Q: The target is a DUF3887 domain-containing protein from Gammaproteobacteria.

Target sequence: MKTRLMLLTAAIALSGCNNAMDSMPDPSPGQEKAAQVAYEDLRDGKYDEFLAQLEPKLQAEFQNNEKIMKRFSRSIPQGEYKSKTIMRKSFEENNGKPSEYKVSYEIAYPKNLVQYDVSFDQPNGSTKIRNFNIQVFGE

Starting nanobody binder, numbered sequentially along the chain: QVQLQESGGGLVQAGGSLRLSCAVSGIPISSLLMYWYRQAPGKQRELVAIISGAGNTFYADSAKGRFTISRDNTKNTVYLQMDNLKPEDTAVYYCNANVFYLSYWGQGTQVTVSS

Computed backbone of the complex, before any changes:
């Protein structure tokens, strides 16, 4: 996945007063729904619907890398997960760089563990997904 | 700045035990999936075990029943207890975490299991 690897900014101390979980807003209801719907559409192979949840730049990157999108789709466990929790929330706001509100979910299944990363422009902002990644571990 | 540092490796006889530690600085381990990998000479790096912030654990088949991953959030440290070690467990063991798109690795700790 080319652009899901926004490598340059995340290695630095994120947010000045890194009070990650307690002081950072949860995703808005619209952002939470967008994250959930994108996950489900990708799991179910509904690629056009999945792409519609993404900002245009990310959408174009998946359209140029269909094999990666299909690999993500195949990796997502079928069936109901046992739990979904927010692992981490952060907001990166740097002069000269686009802002990014990042949310990581832990999604636990009976035999799998998923780290689901999505980002948006800002807390309570757009419901279009700016960056997206899924890592699946287990059977 | 996020840093991971492994310790606890060494030379041990087959059937013995070791406990590896991964000390993490710069980020609470409660907000991460924490991984142990290993790499034997001439082989690809392979997953050994995972522990989540919620306490869910997963093990590779080669580790099940012999290895236990755990954590101590107050020390911000992840452990790998390795029991009934076999020569096939000889490898450099690495801890790893992924913060969004960034992957952080420790330097590794050598485990050598002699017959």
């Amino acid at each position: 996945m080319k652009t899901r690897l926004m490598l340059l900014t995340a290695a630095i101390a994120l947010s000045g007063c890194n009070n990650a979980m307690d002081s950072m807003p949860d995703p808005s209801p619209g952002q939470e729904k967008a994250a959930q719907v994108a996950y489900e559409d990708l799991r179910d192979g509904k690629y056009d619907e999945f792409l519609a949840q993404l900002e245009p730049k990310l959408q174009a990157e998946f359209q140029n890398n269909e094999k990666i999108m299909k690999r993500f789709s195949r990796s997502i466990p079928q069936g109901e997960y046992k739990s979904k929790t927010i692992m981490r929330k952060s907001f990166e706001e740097n002069n000269g760089k686009p802002s990014e509100y990042k949310v990581s979910y832990e999604i636990a299944y009976p035999k799998n563990l998923v780290q689901y990363d999505v980002s948006f422009d800002q807390p309570n902002g757009s419901t279009k997904i700016r960056n997206f990644n899924i890592q699946v571990f287990g059977e | 700045q996020v840093q991971l540092q492994e310790s606890g490796g060494g030379l041990v006889q087959a059937g013995g035990s070791l406990r590896l530690s991964c000390a993490v600085s710069g980020i609470p381990i409660s907000s991460l999936l924490m991984y142990w990998y290993r790499q034997a000479p001439g082989k690809q790096r392979e997953l050994v075990a995972i522990i989540s912030g919620a306490g869910n654990t997963f093990y590779a088949d080669s580790a099940k029943g012999r290895f236990t991953i755990s954590r101590d959030n107050t020390k911000n440290t992840v452990y790998l207890q390795m029991d009934n070690l076999k020569p096939e467990d000889t490898a450099v063991y690495y801890c790893n975490a992924n913060v969004f798109y960034l992957s952080y690795w420790g330097q590794g700790t050598q485990v050598t299991v002699s017959s």

A: All structures and binding changes here are computed predictions rather than measurements.

Q: Should I expect alanine 54 to leucine with phenylalanine 58 to methionine, both in the binder's CDR2, to change binding?

A: Yes, for the better, the model predicts, and both substitutions carry forward. Leu54 trades a backbone hydrogen bond to target Glu106 for packing against it and Thr85. Met58 keeps target Lys111 and exchanges Gly138 for Asn112 and Leu113. A flexible chain may follow that surface better than a ring, but neither substitution can be credited alone.

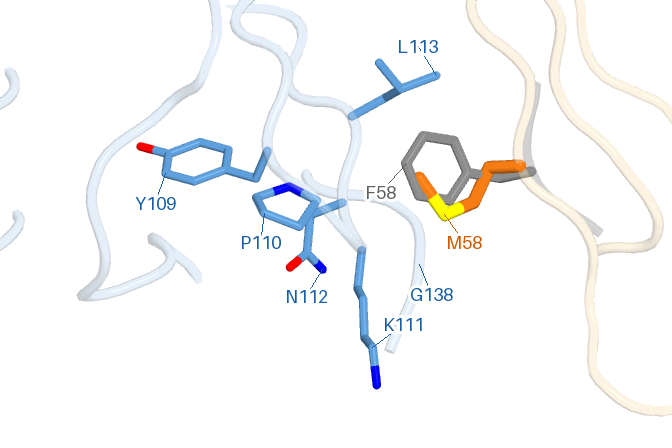
Phenylalanine 58 to methionine near target Lys111, Asn112 and Leu113, with the old side chain gray, the new one orange and target residues blue. Only one of the repeated predictions is pictured each time, with dashes for its possible hydrogen bonds; a bond that most other predictions lack is treated as absent in the text.

Q: Is serine 52 to aspartate with leucine 54 to arginine a predicted improvement on the best design so far?

A: No, a large step backward, so both are dropped. Arg54 forms a salt bridge with target Glu106, but Asp52 puts a negative charge beside that same glutamate, where serine made a hydrogen bond. The binder shifts, and its Asn56 loses target Glu106 and Leu113. Repulsion plausibly outweighs the new bridge.

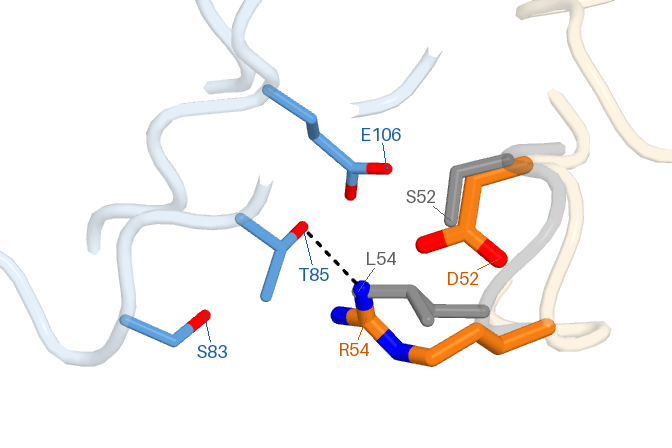
Serine 52 to aspartate and leucine 54 to arginine, with target Ser83, Thr85 and Glu106.

Q: Is predicted binding gained or reduced with glycine 53 to isoleucine?

A: Gained, and the substitution is kept. Glycine only grazes target Glu106, whereas Ile53 packs against Thr85, Met87 and Glu106 and makes a backbone hydrogen bond to the glutamate. The binder's Ser52 gives up its own bond to Glu106 and settles against target Leu113, while Leu54 loses its packing. A branched hydrophobic side chain seems to cover this strand surface well enough to repay those losses.

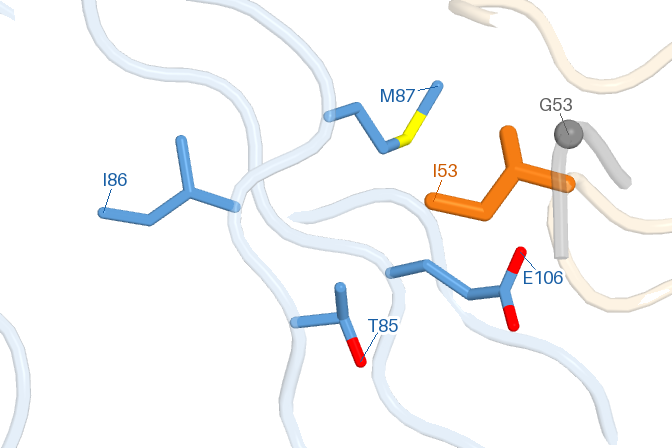
Glycine 53 to isoleucine, with target Thr85, Met87 and Glu106.

Q: Does leucine 33 to asparagine, in CDR1, weaken the modelled interaction?

A: Yes, greatly, and leucine stays. Leu33 rests on target Met87 and Glu106, while asparagine retains only Met87. The binder's Ile27 and Ser31 also lose contacts with target Arg88. A polar amide is probably a poor replacement for leucine's hydrophobic surface.

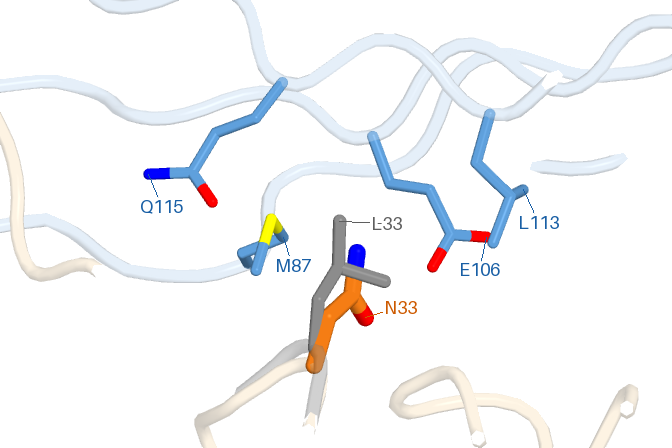
Leucine 33 to asparagine, with target Met87, Glu106, Leu113 and Gln115.

Q: Would you expect valine 99 to glutamate with tyrosine 101 to phenylalanine, in CDR3, to loosen the binder's hold?

A: Yes, the predicted hold loosens, so neither is kept. Glu99 adds a salt bridge to valine's packing on target Arg88. Tyr101 touches target Asn131 and Asn133, while Phe101 also reaches Lys102, Asp117, Val118, Ser119 and Phe132. The binder's Phe100 moves from Asp117 and Val118 toward Arg88, and its Ile53 loses target Thr85. These contacts don't clearly explain the decline.

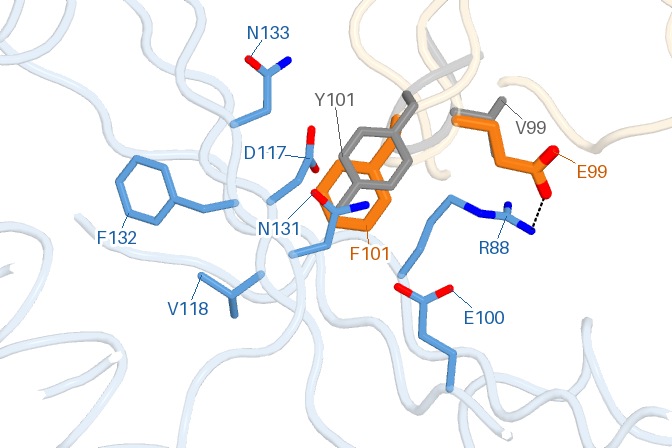
Valine 99 to glutamate and tyrosine 101 to phenylalanine, with target Arg88, Asp117 and Asn131 to Asn133.

Q: Predicted gain, loss or no change from serine 31 to glycine with leucine 54 to phenylalanine?

A: A large loss, and both are discarded. Ser31 in CDR1 packs against target Arg88 and hydrogen-bonds to it, but glycine hardly reaches it. Phe54 gains packing on target Thr85, which leucine only brushes, and the binder's framework Asp61 comes near the like-charged target Glu139. Losing the serine hydroxyl is a plausible cause, though it isn't isolated.

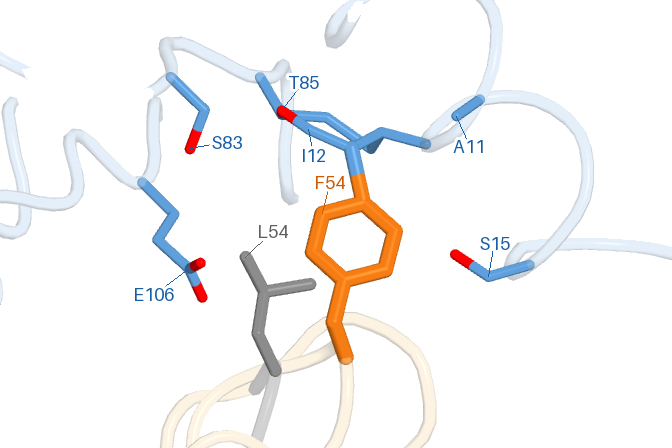
Leucine 54 to phenylalanine, with target Ser83, Thr85 and Glu106.

Q: Should I expect isoleucine 27 to threonine with phenylalanine 100 to threonine to leave binding intact, or change it?

A: Change it, much for the worse in the prediction, so both are dropped. Ile27 in CDR1 leans on target Arg88, and Phe100 covers target Lys102, Asp117, Val118, Ser119 and Asn131. The variant has no reliable placement, so its contacts are unknown. Both substitutions remove hydrophobic surface, and either could be responsible.

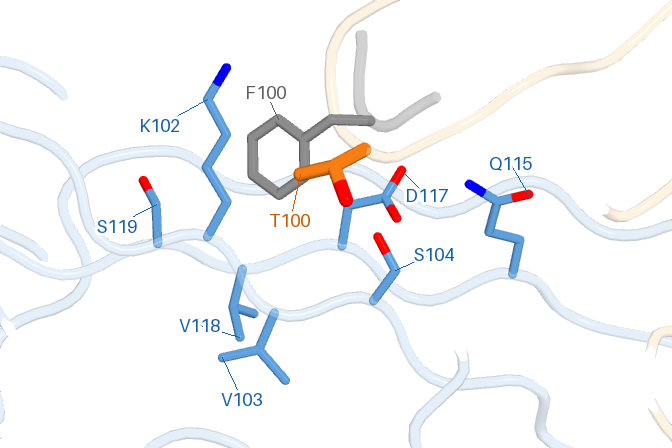
Phenylalanine 100 to threonine, laid onto the earlier design's pose, with target Lys102 and Asp117 to Ser119.

Q: Is tyrosine 35 to aspartate with phenylalanine 100 to tyrosine predicted to improve on the best design so far?

A: No, it is far worse, and neither is retained. The model cannot position this variant with confidence. Aspartate removes the binder ring that packs against target Phe137 and offers a charge instead, which is probably costly. The added hydroxyl at position 100 cannot be judged separately.

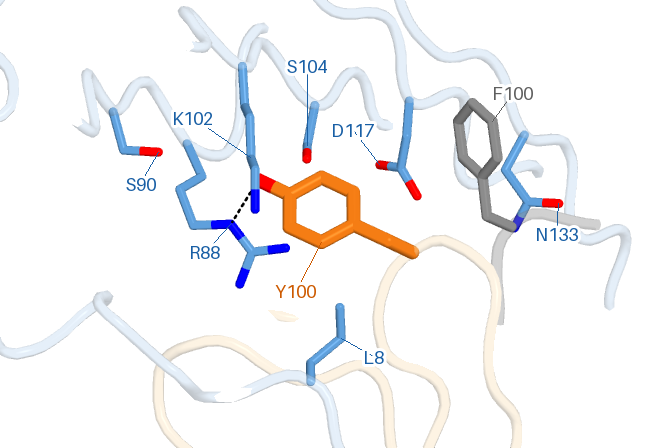
Phenylalanine 100 to tyrosine, with target Arg88, Ser90, Lys102 and Asp117.

Q: Is computed binding gained or reduced with asparagine 56 to threonine?

A: Neither; it's about the same, and asparagine stays. By this round, Asn56 in CDR2 has no consistent target contact, and threonine only skims target Leu113. The binder's Tyr101 picks up a hydrogen bond to target Glu100 without evident benefit. Position 56 appears to contribute little.

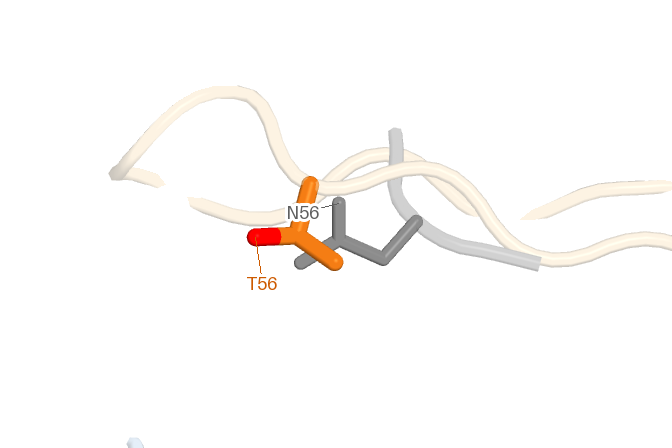
Asparagine 56 to threonine, with no target residue close enough to be drawn.

Q: Does serine 52 to tyrosine weaken the predicted interaction?

A: Yes, severely, so serine is retained. Ser52 sits against target Leu113, and with tyrosine no dependable binding arrangement emerges. The ring may simply be too large. Together with the aspartate round, this suggests that the position suits something small and uncharged.

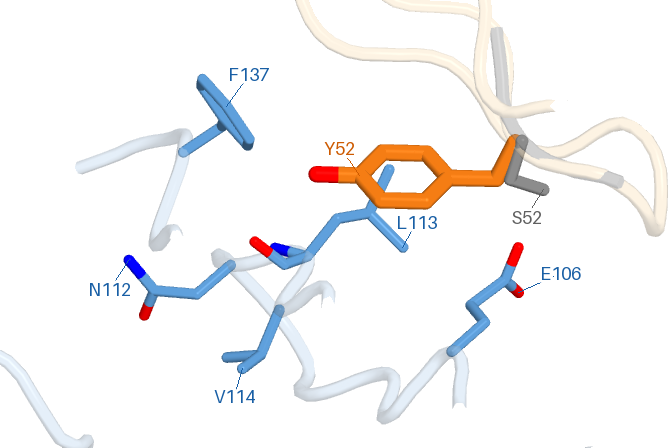
Serine 52 to tyrosine, laid onto the earlier design's pose, with target Glu106, Leu113 and Phe137.

Q: Would you expect phenylalanine 100 to arginine to loosen the hold?

A: Yes, the predicted hold is far looser, and phenylalanine stays. The variant's position on the target is uncertain. Arginine might seem a partner for target Asp117, but the ring it replaces also lies against positively charged Lys102. Every replacement so far adds polarity and accompanies a large loss, suggesting a preference for a nonpolar ring, although only arginine is tested alone.

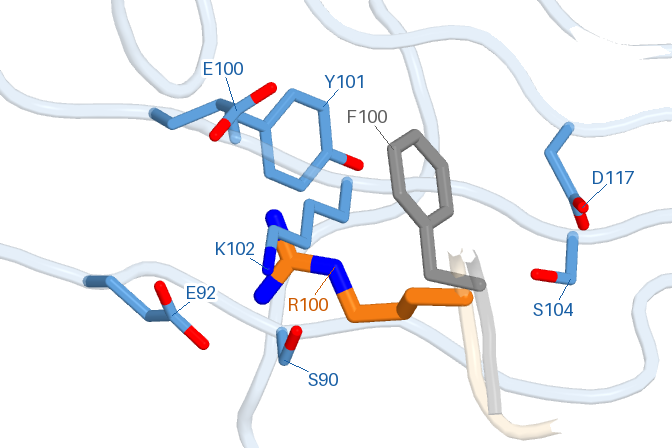
Phenylalanine 100 to arginine, laid onto the earlier design's pose, with target Glu100, Lys102 and Asp117.

Q: Gain, loss or no change in the model from leucine 54 to isoleucine with valine 99 to proline?

A: A loss, so both are set aside. Ile54, like leucine, makes only glancing contact. Pro99 gives up most of valine's packing on target Arg88, and the neighboring binder residue Asn98 loses its hydrogen bond and packing with target Gln135. Proline's constrained backbone may distort CDR3, making it the likelier cause.

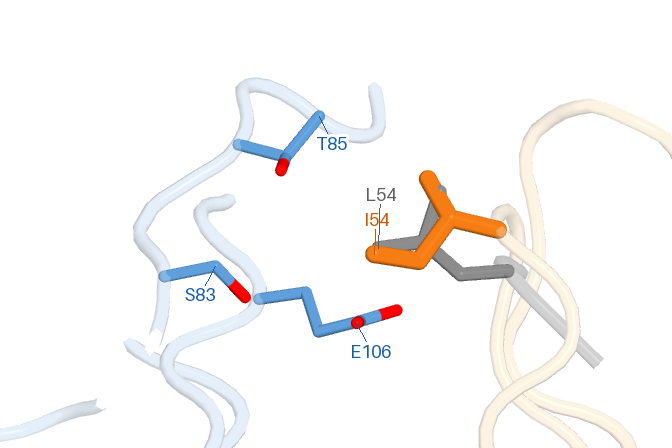
Leucine 54 to isoleucine, with target Ser83, Thr85 and Glu106.

Q: Should I expect asparagine 98 to arginine with tyrosine 101 to phenylalanine to change binding?

A: Yes, for the better in the prediction, and both carry forward. Arg98 preserves asparagine's backbone hydrogen bond to target Gln115 and its hydrogen bond to Gln135, while its long chain packs on Gln115. Phe101 again spreads over target Lys102, Asp117 to Ser119 and Asn131 to Asn133. The binder's Phe100 moves onto target Arg88, Lys89 and Ser90, and its Val99 leaves Arg88.

Q: What does the earlier round with Phe101 add?

A: A similar rearrangement appears there alongside Glu99, so Phe101 probably drives it. The predicted outcomes are opposite, however, so the broader contact doesn't guarantee a gain. Arg98 may help, Glu99 may hurt, or both.

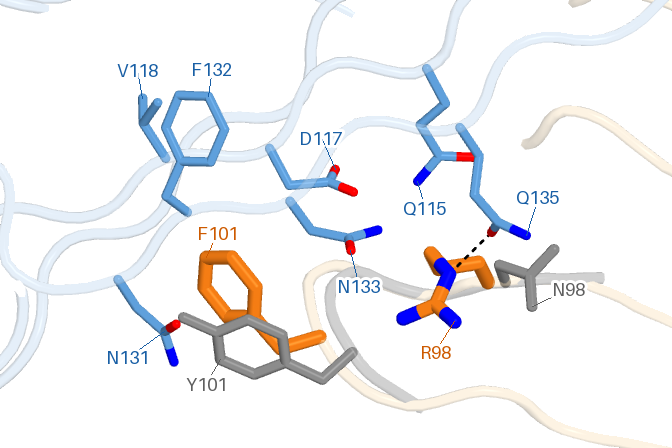
Asparagine 98 to arginine and tyrosine 101 to phenylalanine, with target Gln115, Asp117, Phe132 and Gln135.

Q: Is leucine 33 to asparagine a predicted improvement on this new best design?

A: No, a large step backward, and leucine remains. Leu33 now packs against target Met87, Glu106 and Gln115. Asparagine trades that for a hydrogen bond to Glu106 and contact with Leu113. Even with a polar partner, the amide apparently cannot replace the hydrophobic packing.

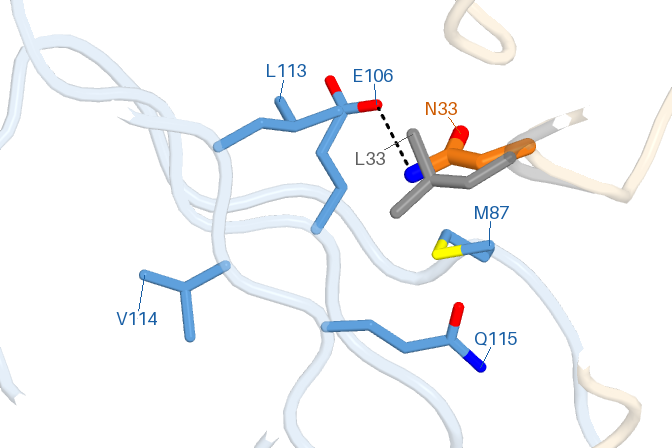
Leucine 33 to asparagine, with target Met87, Glu106, Leu113 and Gln115.

Q: Is predicted binding gained or reduced with leucine 33 to asparagine plus methionine 58 to phenylalanine?

A: Greatly reduced, so neither is adopted. Asn33 touches target Met87 and Leu113 but loses Glu106 and Gln115. Phe58 meets the same target residues as methionine: Lys111, Asn112 and Leu113. Asn33 alone already produces a large predicted loss, so this says little about position 58.

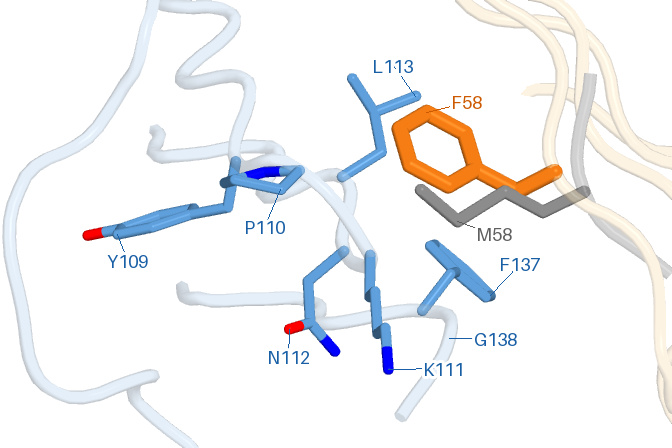
Methionine 58 to phenylalanine, with target Lys111, Asn112, Leu113 and Phe137.

Q: Does serine 31 to aspartate with asparagine 56 to threonine weaken the modelled interaction?

A: Yes, sharply, and both are dropped. No trustworthy pose shows whether aspartate replaces serine's hydrogen bond to target Arg88. Thr56 alone makes little difference in the earlier design, so suspicion falls on Asp31, despite a charge that complements arginine.

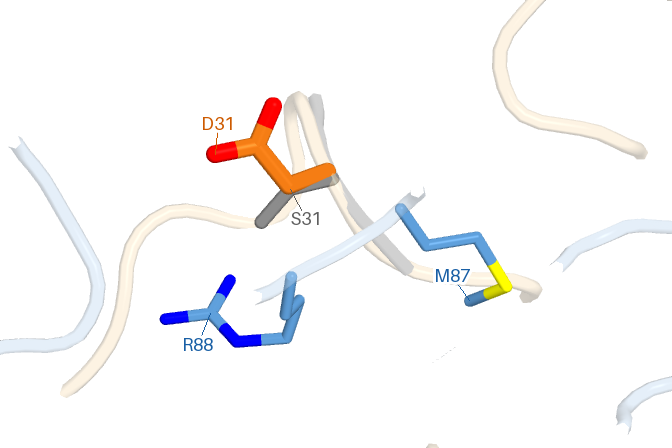
Serine 31 to aspartate, laid onto the earlier design's pose, with target Met87 and Arg88.

Q: Would you expect serine 31 to aspartate with methionine 58 to phenylalanine to loosen the hold?

A: Yes, the computed hold is much looser, and neither is kept. Asp31 replaces serine's hydrogen bond and packing with a salt bridge to target Arg88, which the binder's Pro28 and Leu32 now also contact. Phe58 keeps methionine's partners. The contacts don't account for the loss, though the cost of stripping water from aspartate might contribute.

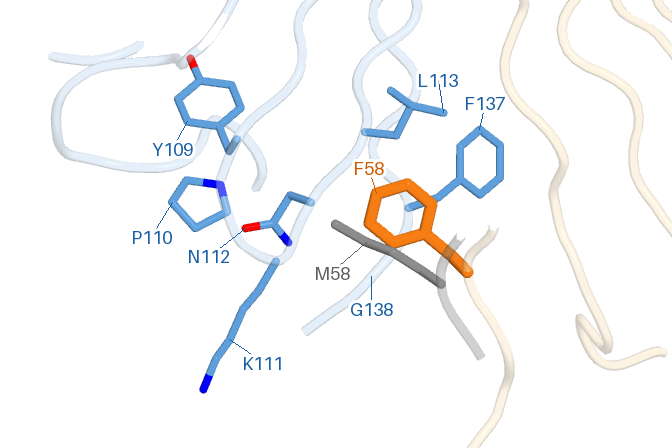
Methionine 58 to phenylalanine, with target Lys111 to Leu113 and Gly138.

Q: Predicted gain, loss or no change from serine 31 to methionine with serine 52 to tyrosine?

A: A large loss, so both serines stay. These small residues, facing target Arg88 and Leu113 respectively, become bulky ones, and the model finds no convincing placement. Tyr52 alone is very damaging in the earlier design, so Met31's share is unknown.

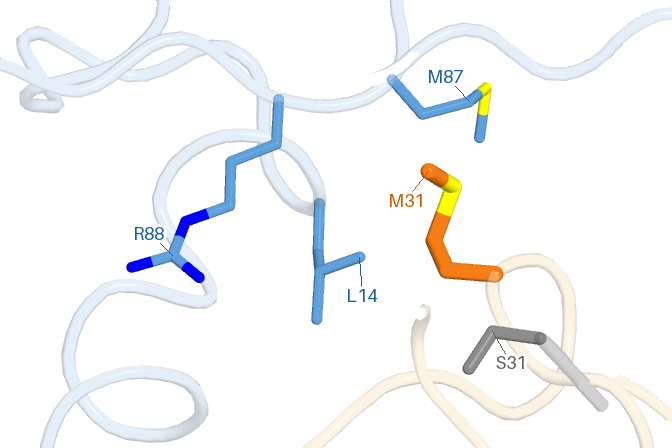
Serine 31 to methionine, with target Leu14, Met87 and Arg88.

Q: Which design comes out best overall?

A: The one combining glycine 53 to isoleucine, alanine 54 to leucine, phenylalanine 58 to methionine, asparagine 98 to arginine and tyrosine 101 to phenylalanine. It is predicted to bind far better than the start, with a confidently modelled interface.

Its sequence: QVQLQESGGGLVQAGGSLRLSCAVSGIPISSLLMYWYRQAPGKQRELVAIISILGNTMYADSAKGRFTISRDNTKNTVYLQMDNLKPEDTAVYYCNARVFFLSYWGQGTQVTVSS

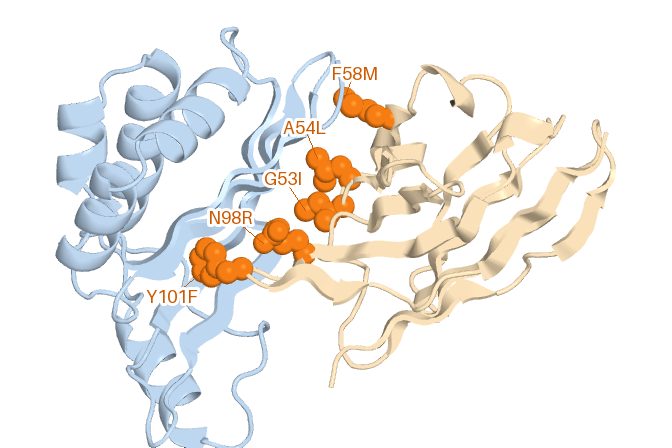
The whole final complex, with the target pale blue, the binder pale orange and side chains that differ from the start as orange spheres.

Q: What does this target want from a binder?

A: The predictions favor hydrophobic coverage of its strands. The clearest evidence supports the binder's Leu33 and Ile53 around target Met87 and Glu106, and its Phe100 beside target Lys102. The binder's Tyr35, Leu47 and Ile50 surround target Phe137, and its Met58 lies along target Lys111 to Leu113. Arg98 and Phe101 are favored as a pair, the first hydrogen-bonding to target Gln115 and Gln135, the second covering the strands around target Val118 and Phe132.

They also favor small, neutral serines at binder positions 31 and 52, facing target Arg88 and Leu113, while position 56 seems to matter little. They disfavor polar replacements for the main hydrophobic contacts, bulk or negative charge at 52, and probably proline at 99. Charge pairing alone looks insufficient, since every variant that adds a salt bridge to target Arg88 or Glu106 is predicted to bind worse, though each also carries a second substitution.